The target is a gamma-glutamylcyclotransferase family protein from Paenibacillus.

Target sequence: MRNEKTHLLFVYGTLRLGESNHGLLEGSRCAVPEACIEGTLVDTGYGYPAVRQGTGRVYGEIYEIDEETLRRIDALEDYYGPGDPRNLYERVQTTAGTDRGDIPVLAYVSDRFAGASPIPSGDWRQYRKAKTS

Starting antibody Fv (heavy chain H: and light chain L:, each numbered sequentially): VH: EVQLQQSGAELVKPGASVKLSCTASGFSLADSYIHWVKQRPEQGLEWIGRIDTLDGKTKYDPKFQGKATITADTSSNSAYLQLSSLTSEDTAVYYCSRREFFTQRSYWGQGTLVTVSA VL: DIQMTQSPSSLSASLGGKVTITCKASQDIYNALAWYQHKPGKGPRLLIHYASTSAPGIPSRFSGSGSGRDYSFSISNLEPEDIATYYCLQSLDGYTFGGGTKLEIK

This is the structural model for those sequences.
């Protein structure tokens, strides 16, 4: 179908290249391999991170995805629609900073983990590697 | 309140250099993208460049490569635009700007007039 | 280099009316487009980001639309304070302003 809509998704956790859920992005183009958004990265304690409101930097990647891929990632993130009380993560529109420009992106963020430990580097992949020794 | 406060107007001679400042109040310049924008009299806005204050990396519009140098000093919570080898084409108002990406708020300084006159 | 062609360069309109300004990018910019208002003696004011989303505190009479390479900005119910110059800005690769549209109200 010619009208398949595409989206730019910022990923910072298990969807990143080399992380456990990256397979959901197979077939999707990596539009920007190094990007950041504003927020506070936290370790949820369940083997995955979250971003909550904050002034820090969260590092990640931007992928161009189709509607089918977006629906699969919504399911992974337990997102049922805007403001749904069942949501573990909220899918929001924000801006990613890159070496080239400022890019509007979708991102999955959550305030459900208010007591979680901050990751000061803002980099889940770096943090996870440091933890696994 | 959050503000970007710019240095005062400059009257300078052709061939000289000038350094303009932009000081943040109400927020830290650390982890910021600070942009500089030029407006010549009766003309539109032109993007000059930006600095990432986290690591000091800059990006410039090709028209301003070699003309403009953007720096930041987090200890004074300020960013700077230096213009070299001034000509009449550099007579303009210069703005600094920061955009908060998550909140989508945009902050602009009041502008600094630079007049290049023999 | 992404070029932005903004039309028209000037407009004259009546109070309470509506105007539309367009910007065309030299390539697809994936809605990395903002609209700014600029008045003499003040810094620019962000009105619209992501092609169609209002910035905080911006009245709904300011609106944006478009995708790909073709973008539009409209002001409805024109008021005297809308006298200004309006610019689009692409931010996909570098940062490029459109040429501006000077709005006058007669």
């Amino acid at each position: 179908m010619r009208n398949e809509k595409t989206h730019l998704l910022f990923v910072y956790g298990t969807l990143r290249l080399g992380e456990s859920n990256h397979g959901l992005l197979e077939g999707s183009r990596c539009a920007v391999p190094e990007a950041c958004i504003e927020g506070t990265l936290v370790d949820t304690g369940y083997g995955y991170p979250a971003v909550r409101q904050g002034t820090g930097r969260v590092y990640g990647e931007i992928y161009e995805i189709d509607e089918e891929t977006l629906r699969r990632i919504d399911a992974l993130e337990d997102y049922y629609g805007p403001g749904d009380p069942r949501n573990l993560y909220e899918r929001v529109q924000t801006t990613a900073g890159t070496d080239r420009g400022d890019i509007p992106v979708l991102a999955y963020v959550s305030d459900r983990f208010a007591g979680a430990s901050p990751i000061p580097s803002g980099d889940w992949r770096q943090y996870r590697k440091a933890k696994t020794s | 309140e959050v503000q970007l406060q710019q240095s005062g107007a400059e009257l300078v001679k052709p061939g000289a250099s000038v350094k303009l400042s932009c000081t943040a109040s109400g927020f830290s310049l650390a982890d910021s993208y600070i942009h500089w924008v030029k407006q010549r009299p009766e003309q539109g806005l032109e993007w000059i460049g930006r600095i990432d204050t986290l690591d000091g990396k800059t990006k410039y519009d090709p028209k301003f490569q070699g003309k403009a140098t953007i720096t930041a000093d987090t200890s004074s919570n300020s960013a700077y635009l230096q213009l070299s080898s001034l000509t009449s084409e550099d007579t303009a108002v210069y703005y600094c700007s920061r955009r908060e990406f998550f909140t989508q708020r945009s902050y602009w300084g009041q502008g600094t007039l630079v007049t290049v006159s023999a | 280099d992404i070029q932005m062609t903004q039309s028209p360069s000037s407009l004259s309109a009546s109070l309470g009316g509506k105007v539309t300004i367009t910007c065309k990018a030299s390539q697809d910019i994936y809605n990395a487009l903002a609209w700014y208002q600029h008045k003499p003696g003040k810094g620019p004011r962000l009105l619209i980001h992501y092609a169609s989303t209002s910035a905080p505190g911006i009245p709904s009479r300011f609106s944006g639309s478009g995708s790909g390479r073709d973008y539009s900005f409209s002001i409805s119910n024109l008021e005297p304070e809308d006298i200004a110059t309006y610019y689009c800005l692409q931010s996909l690769d570098g940062y490029t302003f459109g040429g501006g549209t000077k709005l006058e109200i007669k």

All structures and binding effects described here were predicted by computation, and none was measured.

## Trial 1: L:L92T and L:Y95H

With L:L92T and L:Y95H, computed binding went down sharply from the starting design. In CDR-L3, the leucine had rested on target I103, while the tyrosine lay against target G101 and D102 and hydrogen-bonded to the latter's backbone and side chain. The variant could not be placed reliably, leaving each edit's effect unknown.

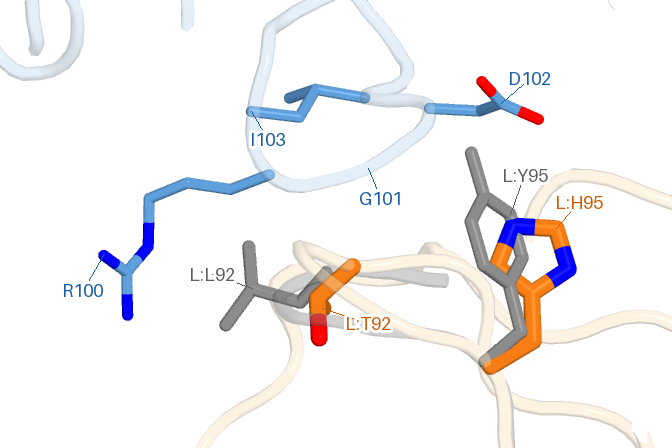
L:L92T and L:Y95H laid onto the earlier pose near target R100 to I103, with old side chains gray, new ones orange and target residues blue. Only one of the repeated predictions is pictured each time, with dashes for its possible hydrogen bonds; the text follows the consensus of the predictions, so the two can differ.

## Trial 2: L:L92F

L:L92F alone sent computed binding up by a large margin. The phenylalanine kept the contact with target I103 and also reached target R100, probably because a broad ring can span both side chains. Although H:R50 lost a hydrogen bond to the backbone of target D99, this became the best design so far.

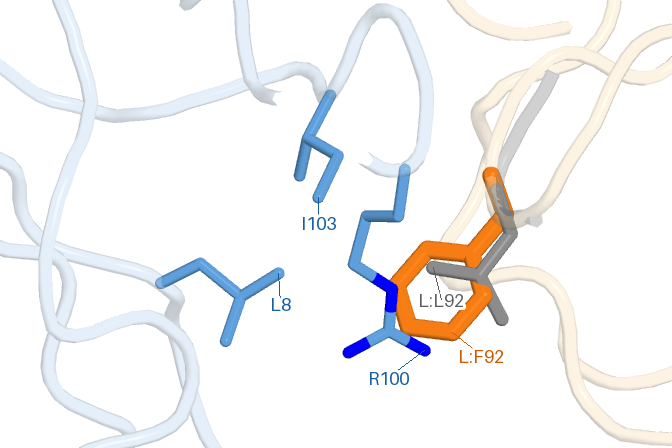
L:L92F with target L8, R100 and I103.

## Trial 3: H:R50K and L:D93E

Pairing H:R50K with L:D93E left computed binding about level. In CDR-H2, lysine gave up the arginine's salt bridge to target D102, kept the hydrogen bond to the target T98 backbone and added one to that of D99. In CDR-L3, the longer glutamate turned a marginal contact with target R100 into a salt bridge. Gains and losses may have cancelled, and neither edit was kept.

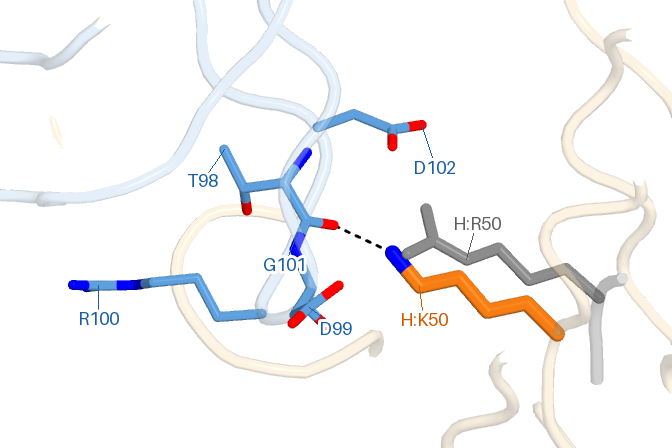
H:R50K with target T98 to D102.

## Trial 4: L:Y30F

Computed binding held steady with L:Y30F, which was not retained. The CDR-L1 tyrosine had touched target R2 and L8, and phenylalanine touched L8 and E64. The hydroxyl thus seemed dispensable at this stage.

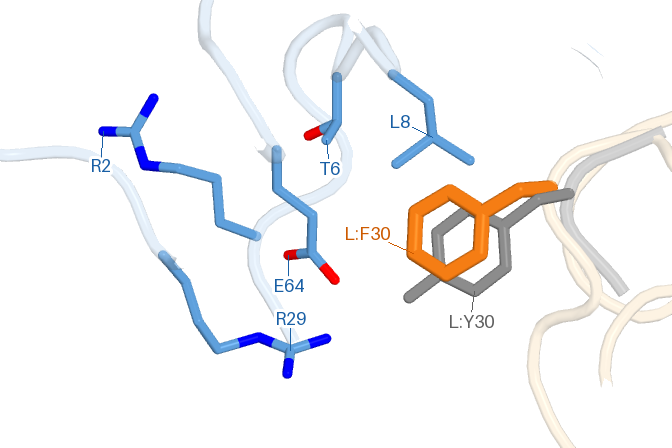
L:Y30F with target R2, L8, R29 and E64.

## Trial 5: L:S54L and L:F92L

The combination of L:S54L and L:F92L brought computed binding down steeply and was discarded. Position L:54, in CDR-L2, had no stable target contact in either form. Restoring leucine at L:92 kept target I103 but lost R100, undoing trial 2, which makes it the likelier cause.

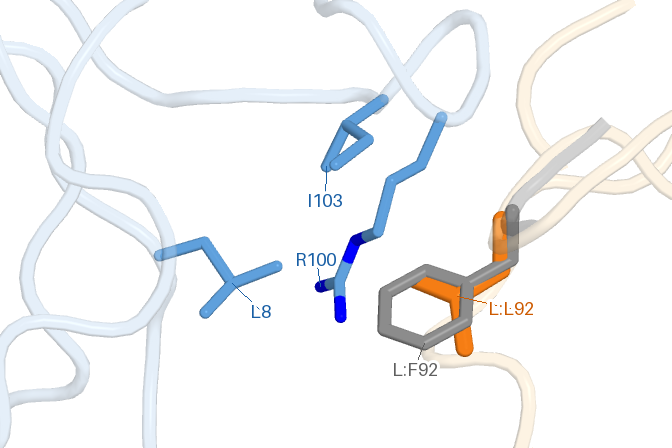
L:F92L with target L8, R100 and I103.

## Trial 6: H:R99Y

H:R99Y lowered computed binding and was dropped. The CDR-H3 arginine had only grazed target T95, and the tyrosine made no lasting contact. Elsewhere, H:Q104 and L:Y50 lost hydrogen bonds to target T95 and the T94 backbone, respectively, and H:Y33 left target R57. Some new packing appeared, but the losses suggest that the arginine supported its neighbours indirectly.

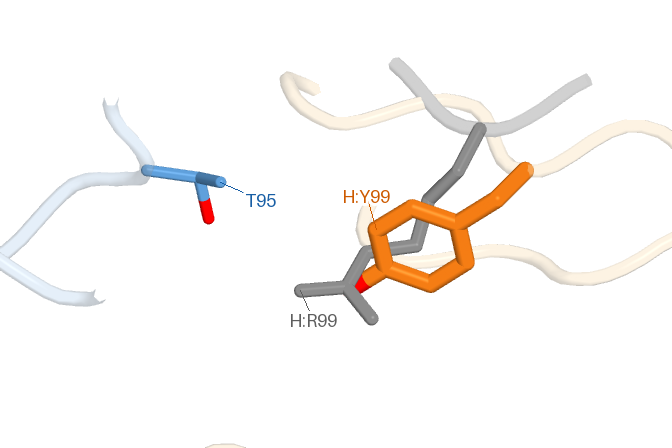
H:R99Y with target T95.

## Trial 7: H:F102W

Computed binding went up with H:F102W, giving a new best design so far. The CDR-H3 phenylalanine had leaned on target Q53 and made a backbone hydrogen bond to target E38. Tryptophan preserved both and spread over target E38, G39, V51, R52 and V109. Its larger ring system apparently covered a partly hydrophobic patch that phenylalanine had left open.

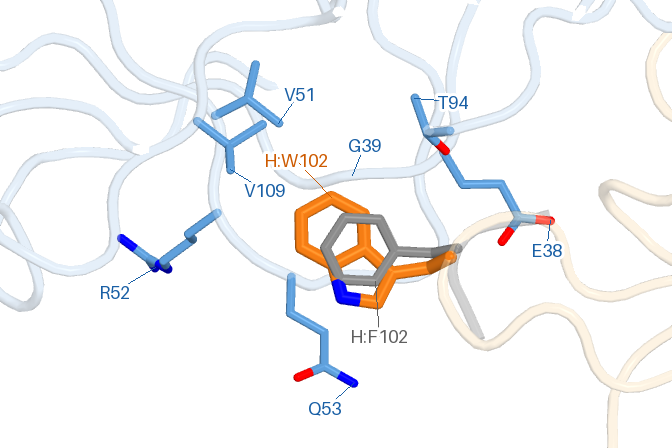
H:F102W with target E38, G39, V51, R52, Q53 and V109.

## Trial 8: L:S91G

After L:S91G, computed binding went far down, and the edit was rejected. The CDR-L3 serine had sat against target D102, hydrogen-bonding to its backbone through both main chain and side chain. Glycine removes the hydroxyl and may loosen the loop, though no dependable model of the complex emerged to show this.

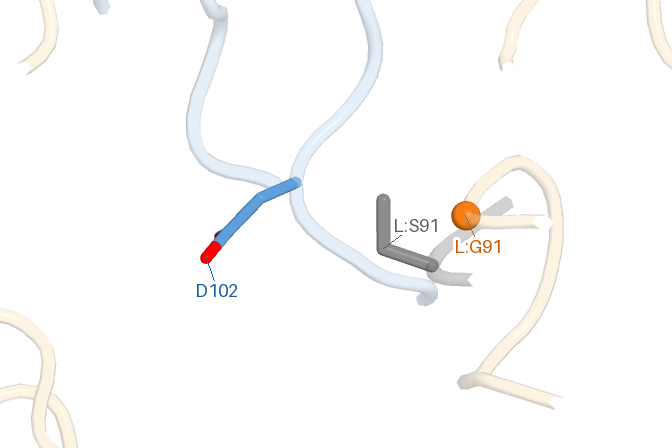
L:S91G with target D102.

## Trial 9: H:D52W

H:D52W caused a large fall in computed binding and was not kept. The CDR-H2 aspartate had formed a salt bridge with target R57. Tryptophan instead lay against target C36, R57 and Y59, while H:L54 lost its contact with R57 and H:D31 gained a backbone hydrogen bond to it. The added surface seemingly could not replace the charge pair.

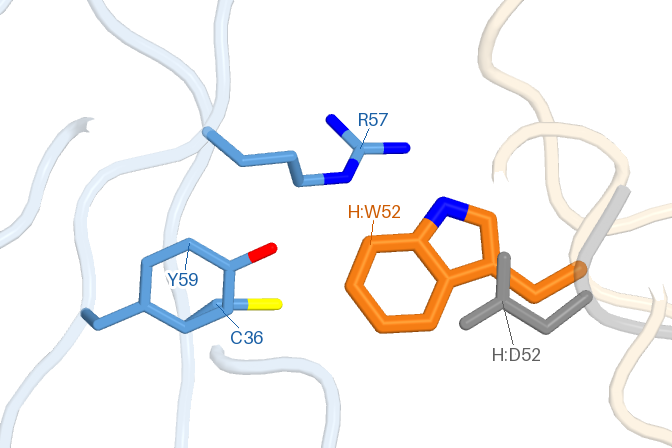
H:D52W with target C36, R57 and Y59.

## Trial 10: L:Y50W and L:S91R

Together, L:Y50W and L:S91R drove computed binding down heavily, and both were set aside. The CDR-L2 tyrosine had covered target Q93, T94 and P104, with hydrogen bonds to T94 and T95, and the serine had held target D102. Either bulkier replacement could have crowded these close contacts, but the variant's position on the target was too uncertain to tell.

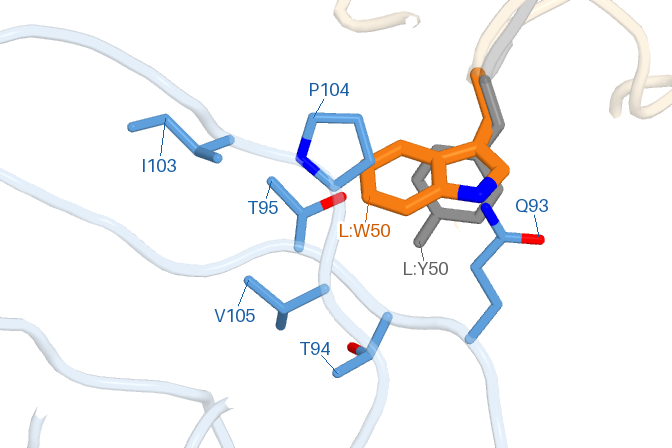
L:Y50W laid onto the earlier pose near target Q93 to T95 and P104.

## Trial 11: L:Y95T

Computed binding dropped greatly with L:Y95T, so the tyrosine stayed. Threonine, presumably too short, kept neither the packing on target G101 and D102 nor the hydrogen bond to D102. The antibody shifted, gaining some contacts but losing others, including the salt bridge from H:R98 to target E38. The tyrosine therefore appeared to help set the whole orientation.

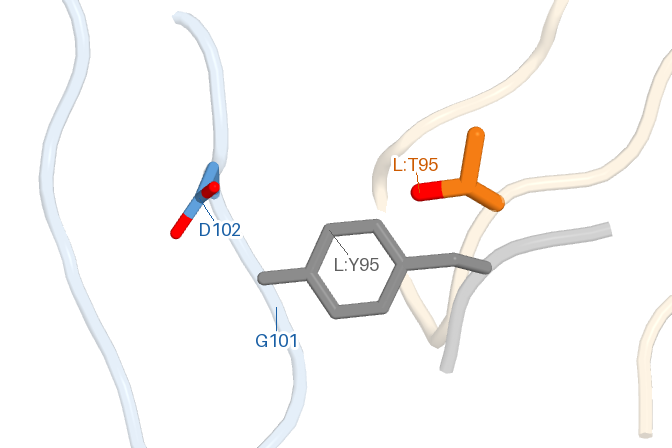
L:Y95T with target G101 and D102.

## Trial 12: L:G94V and L:Y95D

With L:G94V and L:Y95D, computed binding went down a long way, and neither was adopted. The CDR-L3 glycine had shared a backbone hydrogen bond with target R100, and the tyrosine had engaged target G101 and D102. Valine might strain the loop, and aspartate would put a like charge near D102. Without a credible predicted complex, these explanations could not be separated.

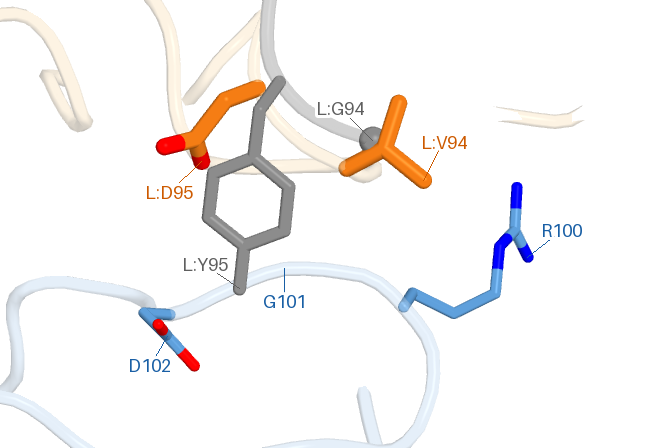
L:G94V and L:Y95D with target R100, G101 and D102.

## Trial 13: H:A30T and L:S91T

H:A30T with L:S91T raised computed binding, and both entered the best design so far. Position H:30, in CDR-H1, made no steady target contact before or after. Threonine at L:91 kept all of serine's interactions with target D102, and its methyl group may have steadied the loop. Meanwhile, H:K57 gained a salt bridge to target D99, and H:D31 lost one to target R57. The contacts did not clearly explain the gain, and neither edit was tested alone.

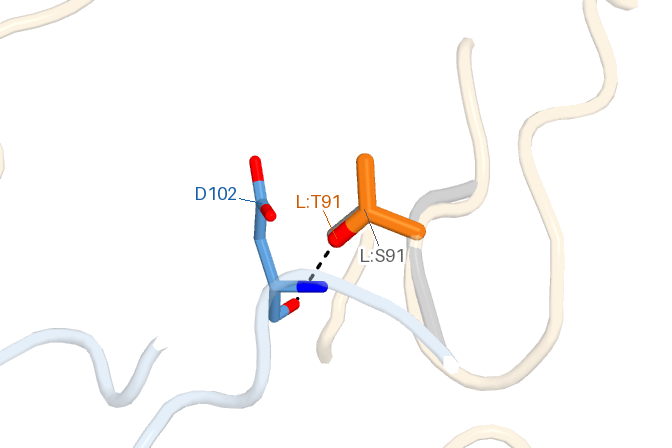
L:S91T with target D102.

## Trial 14: H:L54V and L:N31D

Computed binding was essentially unchanged by H:L54V and L:N31D, which were not carried forward. In CDR-H2, valine rested on target R57 as leucine had, and H:D31 regained contact there. In CDR-L1, aspartate merely brushed target P104, like the asparagine before it.

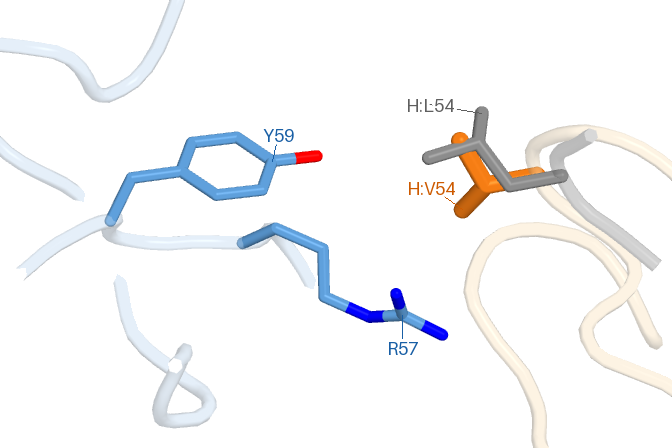
H:L54V with target R57 and Y59.

## Trial 15: L:Y30L and L:T91S

L:Y30L plus L:T91S took computed binding down markedly, and the pair was rejected. By now the tyrosine lay against target L8 and E64 and hydrogen-bonded to R29 and E64; leucine reached only L8. Serine kept the contacts with target D102, while H:K57 lost its salt bridge to target D99. Losing the ring and its hydroxyl plausibly mattered, but reversing part of trial 13 may also have contributed.

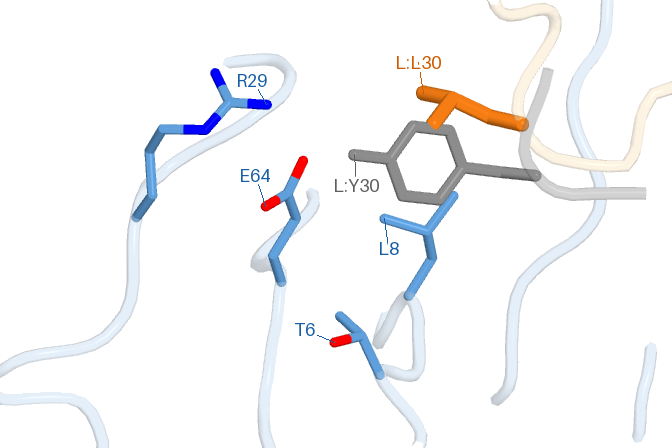
L:Y30L with target L8, R29 and E64.

## Trial 16: L:N31D

On its own, L:N31D made no appreciable difference to computed binding and was not kept. Both residues stayed at the fringe of target P104. The H:K57 salt bridge to target D99 and the H:K59 contact with target R100 disappeared, suggesting that neither contributed much.

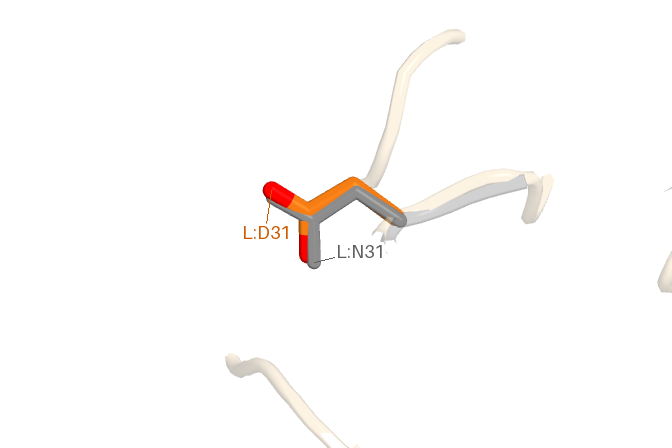
L:N31D, with no target residue close enough to be drawn.

## The best design and what the target favors

The best design overall came from trial 13 and carried H:A30T, H:F102W, L:S91T and L:L92F. Its computed binding was far above that of the start, and its interface was predicted with confidence.

Final sequence: VH: EVQLQQSGAELVKPGASVKLSCTASGFSLTDSYIHWVKQRPEQGLEWIGRIDTLDGKTKYDPKFQGKATITADTSSNSAYLQLSSLTSEDTAVYYCSRREFWTQRSYWGQGTLVTVSA VL: DIQMTQSPSSLSASLGGKVTITCKASQDIYNALAWYQHKPGKGPRLLIHYASTSAPGIPSRFSGSGSGRDYSFSISNLEPEDIATYYCLQTFDGYTFGGGTKLEIK

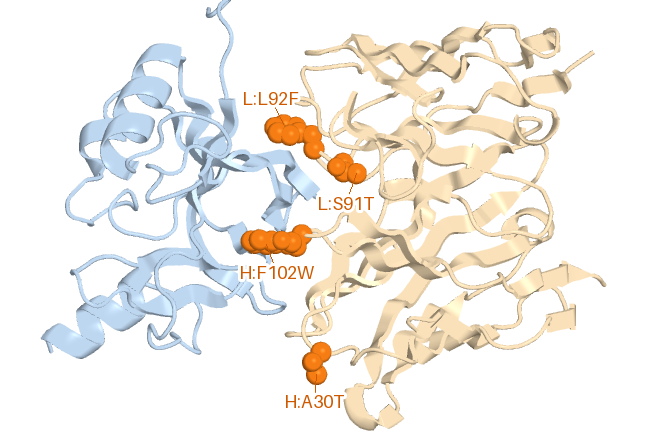
The final complex, with the target pale blue, the binder pale orange and side chains that differ from the start as orange spheres.

The predictions favored a close fit between CDR-L3 and the target stretch from R100 to I103. That meant a small hydroxyl side chain at L:91 against D102, phenylalanine at L:92 across R100 and I103, and tyrosine at L:95 over G101 and D102. In the heavy chain, they favored tryptophan at H:102 on the patch around target E38, V51 and V109, aspartate at H:52 opposite target R57, and arginine over tyrosine at H:99.

Tyrosine or phenylalanine suited L:30 beside target L8. L:Y50 and L:G94 also look worth preserving, although they were changed only alongside other edits. Conservative swaps at H:50, H:54, L:31 and L:93 brought no predicted gain, and only L:31 was tested alone.

The predictions argued against shortening L:Y95, removing the side chain at L:91, or trading the H:D52 salt bridge for bulk. Larger aromatic rings helped where they extended an existing hydrophobic contact and left the main polar anchors in place.